# A Two-Helix Binder on a Phenylalanine-Bearing Strand: A Case Study in Recognition

The most distinctive feature of this site is a phenylalanine exposed on a strand of the target, a prophage protein. Threonines and glutamines share the strands around it, and lysines line the edges. The binder is a 74-residue minibinder that lays two helices across this surface.

Target sequence: MYVKGKTVVNQLNFLASEKVTSFTQTVDNTNYNVQTDDLGHKIIPAGTIYPTNDAKAIGVTYNEVDVTNGKQPVAVIQEGWVLGQRLPVAPSADAIKAMTAIHFKDIDALTAAQDGQV

Starting binder sequence: SRKRRYKRRKRNLEYDIKKDKKYLRRQERKAKKAKKSGDYEEYEIAAIKVAILKSNIKDIEEMIKEVEKLIKAS

Modelled complex:
């Protein structure tokens, strides 16, 4: 009878709460987290720390964006609850400190993982 | 139609830039307040956001101009 699937959208798996505040920013194919997909497109995944994963971080991208052909608008979450271990790149300690309105529900696990790296 | 898609894209960008300009003014006020009170850590955070928002608003203004050209040509 019923099938299926509900597939939770992977890009939204990193939200610990549905309540977010976002603003539109711009991004292009020079972004540090550009990935190349199977078709050769340049993609910036949802959940990318924006603009860089350091003390300049202002938020986390809400949606995937194709930047193959140049600069594009992207929604950037600047306020909300996030699961940092579910982001495509784990947030750095400096990025966590800079994004004062992003709350990492998994902060203890993020800190433990960073301390365990050699 | 293509022309209708371009008009919708322009409206979305105009909504986005209006919202970003409000956020920019909020961050500019935060930076000014933090500088006056000597809270230089808070000032630096707000100043970085101001710089990024100003650059991104300029980019969105250019996108609006480009889509206006596409509307006229379609």
């Amino acid at each position: 009878m019923y099938v299926k699937g509900k597939t939770v959208v992977n890009q939204l798996n990193f939200l610990a709460s549905e309540k977010v505040t976002s603003f539109t920013q711009t991004v292009d194919n020079t972004n540090y987290n550009v990935q190349t997909d199977d078709l050769g497109h340049k993609i910036i995944p949802a959940g990318t720390i924006y603009p860089t994963n350091d003390a300049k971080a202002i938020g986390v991208t809400y949606n995937e964006v194709d930047v193959t052909n140049g600069k594009q608008p992207v929604a950037v979450i600047q306020e909300g609850w996030v699961l940092g271990q579910r982001l495509p790149v784990a947030p750095s300690a400096d990025a966590i400190k800079a994004m004062t309105a992003i709350h990492f529900k998994d902060i203890d696990a993020l800190t433990a993982a960073q301390d365990g790296q050699v | 139609s293509r022309k209708r898609r371009y008009k919708r894209r322009k409206r979305n960008l105009e909504y986005d830039i209006k919202k970003d300009k409000k956020y920019l003014r909020r961050q500019e006020r935060k930076a000014k307040k933090a500088k006056k009170s000597g809270d230089y850590e808070e000032y630096e955070i707000a100043a970085i956001k101001v710089a990024i928002l100003k650059s991104n608003i300029k980019d969105i203004e250019e996108m609006i101009k480009e889509v206006e050209k596409l509307i006229k040509a379609s």

Every structure here was modelled, and whether a change raised, lowered or preserved binding was judged by calculation, not measured. Whether any of these designs truly binds is unknown.

The phenylalanine is the target's F23. In the starting model, the binder's helix 1 met it with Y23 and K19, while D16 and D20 held the target's T24. Helix 2 ran from E41, near the target's K97, to D59 and M63, near its K71. This starting design was the first incumbent.

## The tyrosine over F23

Step 1 combined Y23->S on helix 1 with M63->E on helix 2. Against the target, the double variant was predicted to perform far worse than the incumbent. Y23 had packed on the target's F23 and Q78 and hydrogen-bonded to Q78; M63 had packed on T26, K71, Q72 and P73. The model could not place the variant reliably, so its new contacts are unknown. Serine has no aromatic ring to set against F23, a likely part of the loss. The incumbent stayed.

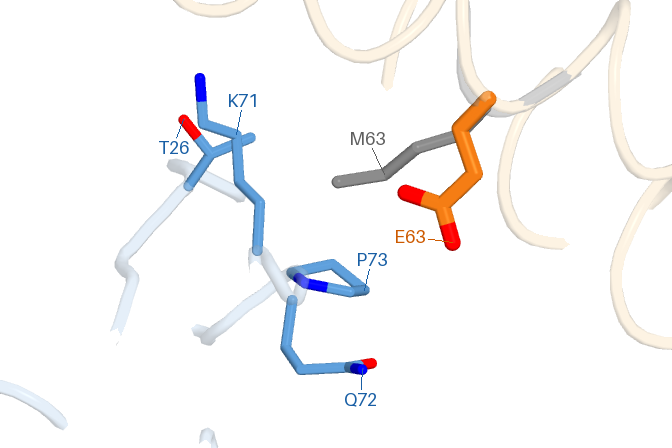
M63->E laid onto the earlier design's pose, with the old side chain gray, the new one orange and the target's T26, K71, Q72 and P73 blue. Throughout, dashed lines are the polar contacts of just the one model drawn; the text counts only contacts that most of the models share.

Step 2 paired D20->L with Y23->D, both on helix 1. In silico, the pair should sharply lower affinity for the target. D20 had hydrogen-bonded to the backbone of the target's T24, and Y23 had covered F23 and Q78. No trustworthy placement emerged. Leucine cannot make a side-chain hydrogen bond and aspartate has no ring, so both changes may have contributed. Neither was kept.

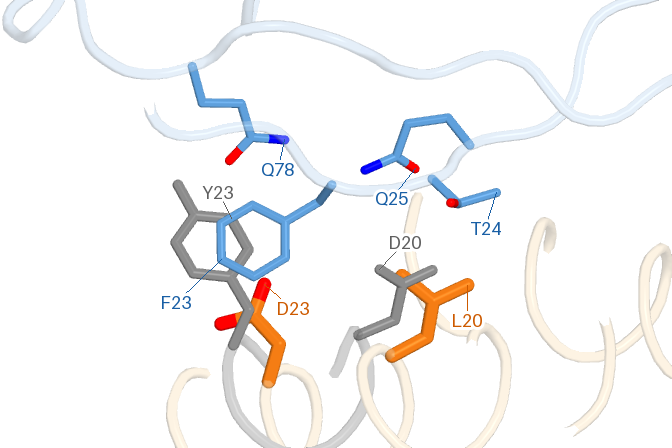
Y23->D and D20->L beside the target's F23, T24, Q25 and Q78.

Step 3 joined Y23->K to D59->S on helix 2. With these changes, the complex would be expected to form far less readily than the incumbent's. D59 had made a salt bridge with the target's K71, packed on K71 and T26, and hydrogen-bonded to T26. The variant's pose was too uncertain to read. Serine carries no charge to pair with K71, which probably hurt, though the lost tyrosine may matter as much. The incumbent was unchanged.

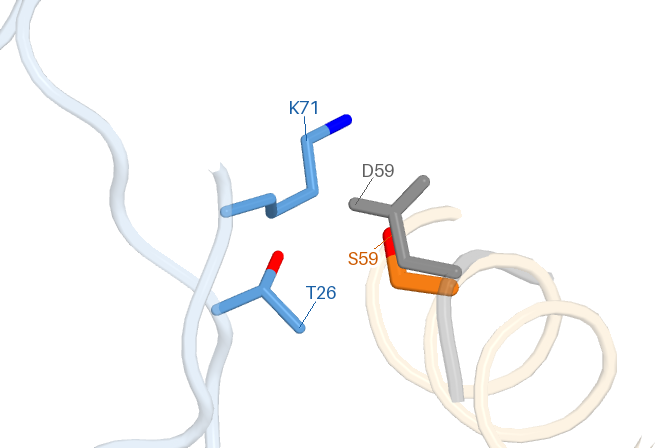
D59->S laid onto the earlier design's pose, near the target's T26 and K71.

Step 4 tried Y23->L with D59->Y. The variant was predicted to show much weaker binding than the incumbent. The same two anchors were altered, and again the model gave no dependable interface. Leucine is nonpolar but not aromatic, and perhaps could not stand in for Y23 against F23. The incumbent stood.

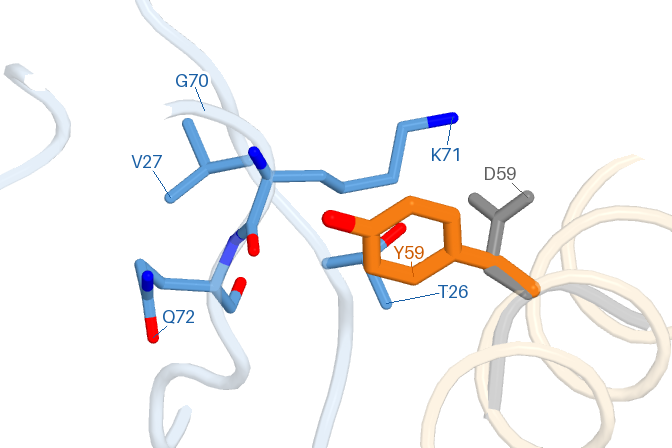
D59->Y laid onto the earlier design's pose, among the target's T26, V27, G70, K71 and Q72.

## The acids of both helices

Step 5 brought together D16->E and D59->G. Predicted binding strength seemed far lower than for the incumbent. D16, on helix 1, had hydrogen-bonded to and packed on the target's T24; D59 had served K71 and T26. The new arrangement could not be resolved. Glycine has no side chain with which to answer K71, a plausible cause, while the effect of the longer acid at 16 stays hidden. The pair was dropped.

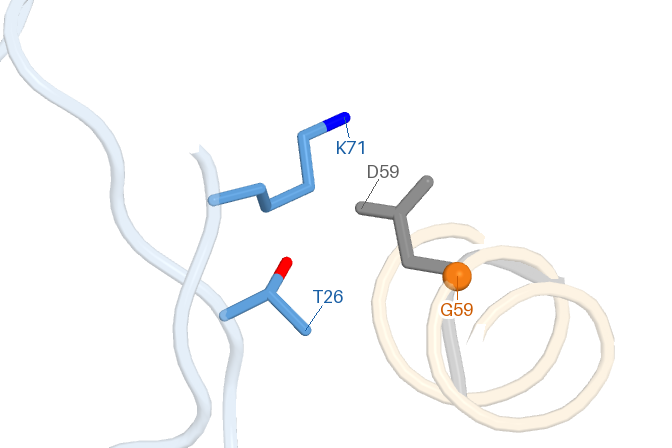
D59->G laid onto the earlier design's pose, with the target's T26 and K71.

Step 6 combined D20->Y on helix 1 with E41->D on helix 2. Against the target, this form was predicted to perform far worse than the incumbent. D20 had bonded to the backbone of T24, and E41 had formed a salt bridge with K97. No secure pose showed what replaced them. Tyrosine is much bulkier than aspartate and uncharged, so it may have fitted poorly at 20. The incumbent remained.

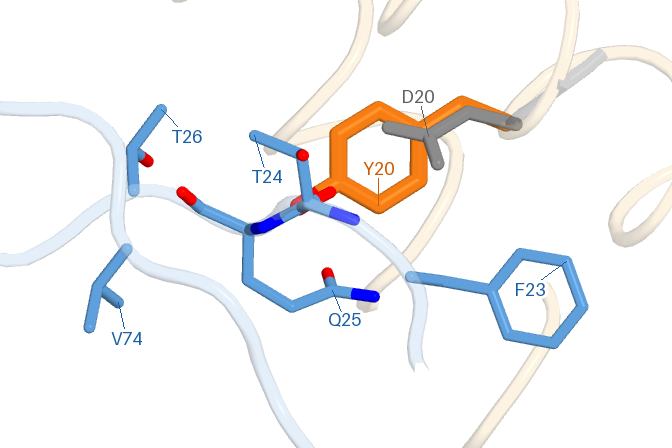
D20->Y laid onto the earlier design's pose, near the target's F23, T24, Q25, T26 and V74.

Step 7 set L53->F beside D59->N, both on helix 2. In silico, the two together should greatly lower affinity. L53 had only grazed the target's Q25, whereas D59 had held K71 and T26. The variant's contacts could not be assigned. Asparagine is close to aspartate in size but lacks its charge, which suggests that the charge facing K71 matters; the part played by F53 cannot be separated. Neither change was carried forward.

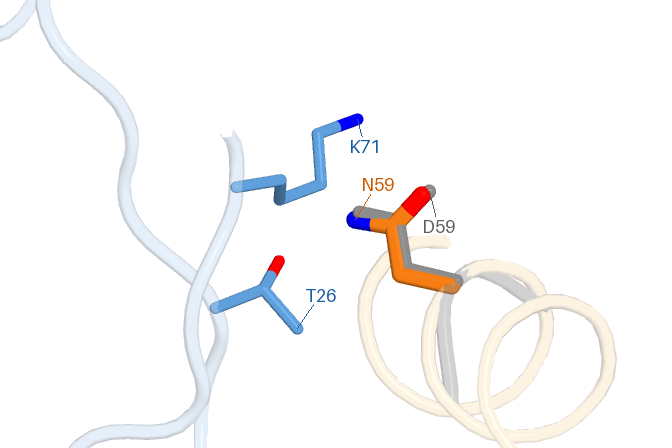
D59->N laid onto the earlier design's pose, beside the target's T26 and K71.

## The edges and the asparagine of helix 2

Step 8 paired R9->V on helix 1 with E41->A on helix 2. With both in place, the complex would be expected to form far less readily. R9 had made slight contact with the target's Q72 and P73, and E41 had bridged to K97. In the variant, neither position kept a lasting contact. Alanine is small and uncharged, so it probably left K97 without a partner. The incumbent held.

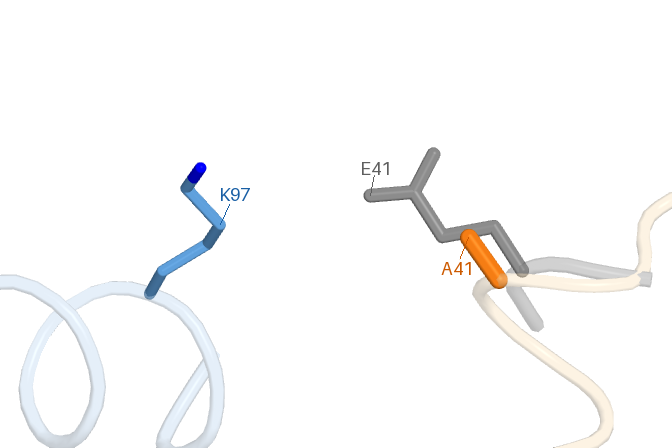
E41->A facing the target's K97.

Step 9 joined N56->D to D59->Y, both on helix 2. The variant was predicted to show far weaker binding than the incumbent. N56 had packed on Q25 and hydrogen-bonded to Q25, T26 and Y50 of the target; D59 had paired with K71. The resulting interface was unclear. Tyrosine's lack of charge opposite K71 may again have counted, but the effect of D56 cannot be isolated. The incumbent was retained.

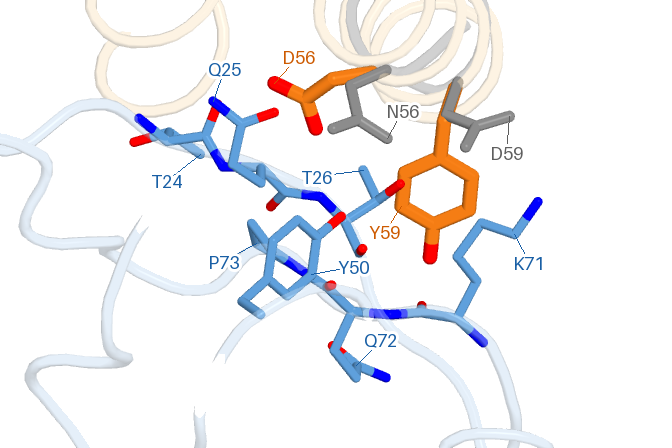
N56->D and D59->Y laid onto the earlier design's pose, among the target's T24, Q25, T26, Y50, K71, Q72 and P73.

Step 10 altered D16->Q and D20->L together on helix 1. Predicted binding strength seemed far below the incumbent's. Both aspartates had hydrogen-bonded to T24, D16 also packing on it and D20 reaching its backbone. The model offered no reliable replacement contacts. Two negative charges were removed at once, and leucine cannot restore a side-chain hydrogen bond, which may explain the loss. The starting design was still the incumbent.

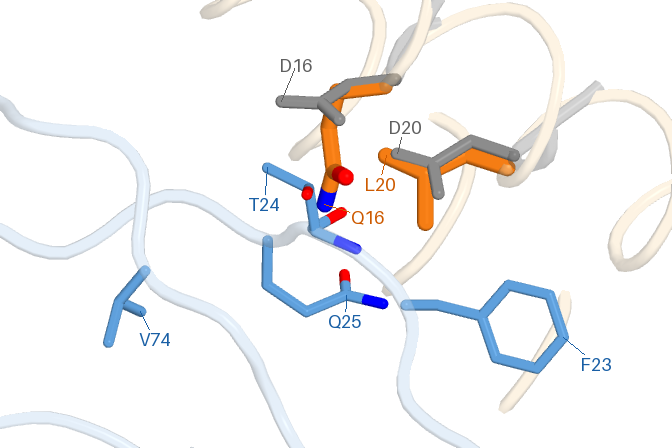
D16->Q and D20->L laid onto the earlier design's pose, near the target's F23, T24, Q25 and V74.

## The threonines beside F23

Step 11 combined E42->M and I60->L on helix 2. Against the target, the new form was predicted to perform better than the incumbent. I60 had brushed T24 and T26; L60 packed on both. Position 42 had no lasting contact before or after, while the unchanged I45 gained packing on the target's A98. Leucine's differently branched side chain may suit the threonines better, though M42's share is unknown. Both changes were carried forward in a new incumbent.

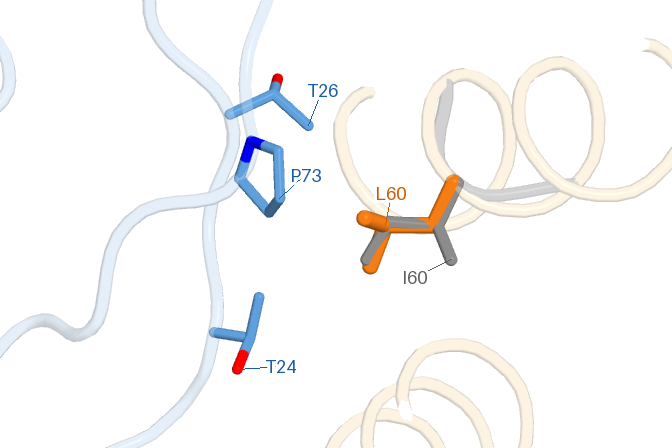
I60->L against the target's T24, T26 and P73.

Step 12 tried Y15->M on helix 1 with D59->Q on helix 2. In silico, this pair should strongly lower affinity. Y15 had no lasting contact with the target, but D59 still held K71 and T26. The variant could not be placed with confidence. Glutamine is polar but uncharged, so it probably could not replace the salt bridge to K71. The step 11 design stayed the incumbent.

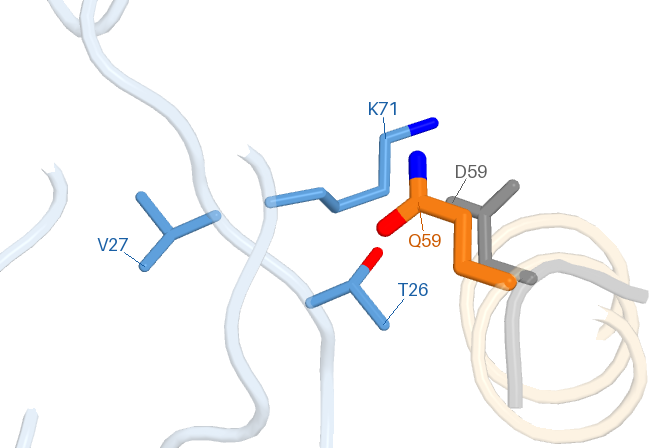
D59->Q laid onto the earlier design's pose, with the target's T26, V27 and K71.

Step 13 paired I52->V with D59->F on helix 2. With these changes, the complex would be expected to form far less readily. I52 had packed on the target's P51 and I58, and D59 had served K71 and T26. What followed could not be modelled securely. Phenylalanine brings no charge to K71, a likely fault, although valine's smaller size may also have cost contact. The incumbent persisted.

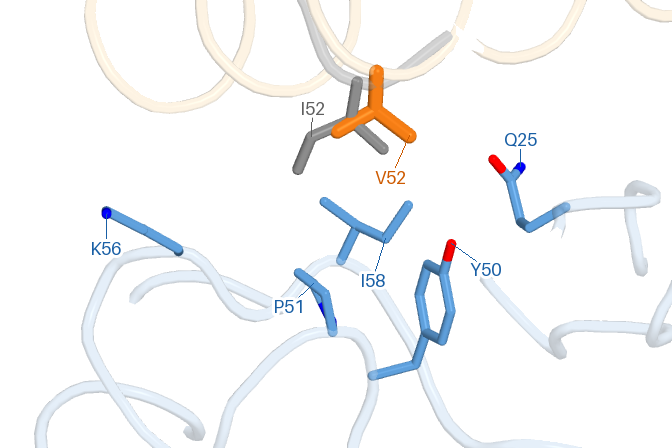
I52->V laid onto the earlier design's pose, near the target's Q25, Y50, P51, K56 and I58.

## The middle of helix 2

Step 14 joined L53->I to N56->G. The variant was predicted to show stronger binding than the incumbent. L53 had barely met Q25; I53 packed on the target's F23. N56 gave up its hydrogen bonds to Q25, T26 and Y50, and G56 only skimmed Q25. Elsewhere, D20 gained packing on T24 and I52 on K56, while K19 lost its packing on F23. The added nonpolar contact with F23 may have helped outweigh the lost bonds. The pair entered a new incumbent.

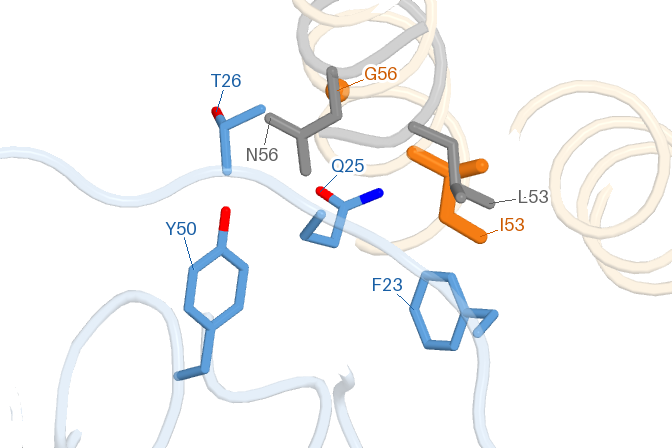
N56->G and L53->I beside the target's F23, Q25, T26 and Y50.

Step 15 combined R9->Q on helix 1 with K49->I on helix 2. Predicted binding strength seemed far lower than for the incumbent. R9's slight contact with Q72 and P73 vanished, and K49's packing on I58 shrank to a light touch of I58 and Q78. E41 lost its salt bridge with K97, and I48 and I52 their packing on K56. R26 gained a salt bridge with the target's E79, and the backbone of I52 a hydrogen bond to Q25. Isoleucine is shorter than lysine, which may explain the weaker contact at 49. The incumbent was kept.

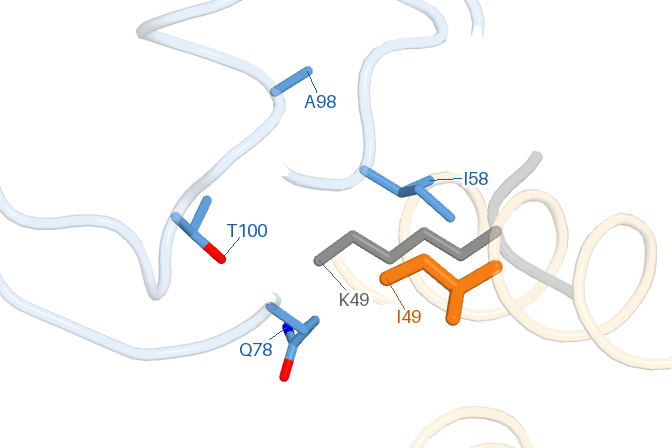
K49->I near the target's I58, Q78, A98 and T100.

Step 16 introduced E41->W, I52->Y and I53->F on helix 2. Against the target, the triple variant was predicted to perform better than the incumbent. W41 exchanged the salt bridge with K97 for packing on K97 and A98. Y52 kept P51 and I58 but left K56. F53 widened the contact from F23 to F23, Q25 and Q78. K19 regained its packing on F23, R26 bridged to E79, and K49 hydrogen-bonded to Q78. Larger aromatic side chains probably covered more surface, but the gain belongs to all three together. They formed the new incumbent.

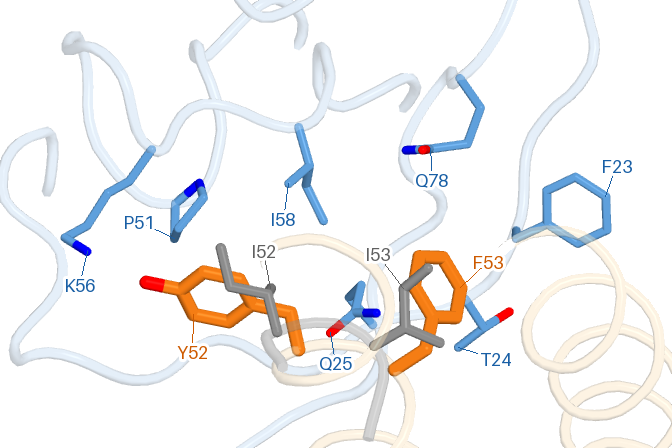
I52->Y and I53->F among the target's F23, T24, Q25, P51, K56, I58 and Q78.

## Helix 1 beyond the contact surface

Step 17 paired Q27->N with K32->R. In silico, these changes should markedly lower affinity. Neither position had a lasting contact with the target before or after. Even so, K19 lost its packing on F23, Y23 its hydrogen bond to Q78, and R26 its salt bridge with E79. The contacts show what was lost but not how such mild changes caused it. The incumbent was unchanged.

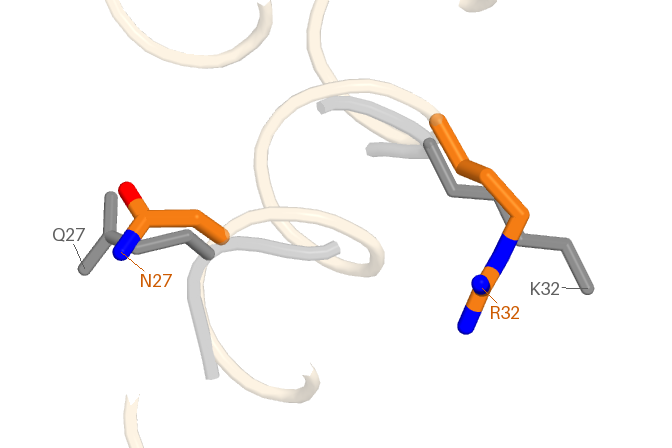
Q27->N and K32->R, with no target residue close enough to be drawn.

The best design was therefore the one from step 16, predicted to bind far better than the start. It carried E41->W, E42->M, I52->Y, L53->F, N56->G and I60->L.

Final binder sequence: SRKRRYKRRKRNLEYDIKKDKKYLRRQERKAKKAKKSGDYWMYEIAAIKVAYFKSGIKDLEEMIKEVEKLIKAS

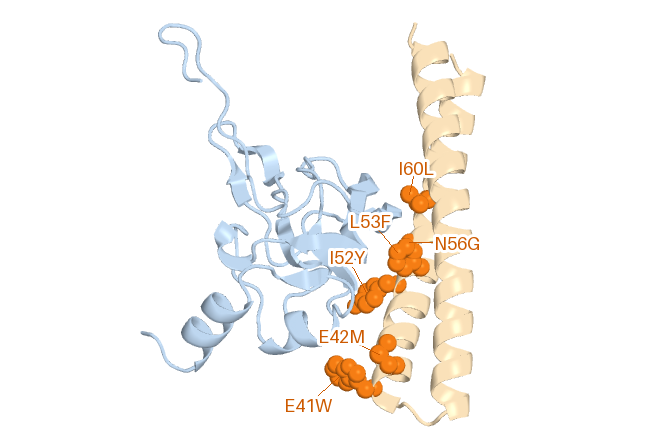
The whole final complex, with the target pale blue, the binder pale orange and the side chains that differ from the start shown as orange spheres.

## What this target wants from a binder

The predictions favor an aromatic cover for the target's F23. Y23 should stay a tyrosine: serine, aspartate, lysine and leucine all did far worse there, though always alongside another change. F53 adds a second ring, but it arrived with W41 and Y52, and an earlier trial of it beside D59->N fared far worse.

The clearest demand is for an acid at 59, facing K71. Small, polar and aromatic replacements all fared far worse, with many different partners. Aspartates at 16 and 20 are also favored, to hold T24, but their separate worth was never isolated.

Along helix 2, the predictions favor nonpolar contact from L60 on T24 and T26, Y52 on P51 and I58, and M63 near K71, Q72 and P73. At 41, tryptophan could replace the glutamate within a favorable group, whereas alanine and aspartate came with losses. Lysine looks preferable to isoleucine at 49, though that comparison also included a change at 9, and position 56 can apparently give up its hydrogen bonds when other contacts improve.

What to avoid, then, is an uncharged residue opposite K71, a ringless one at 23, and the assumption that positions without target contacts, such as 27 and 32, can be changed freely.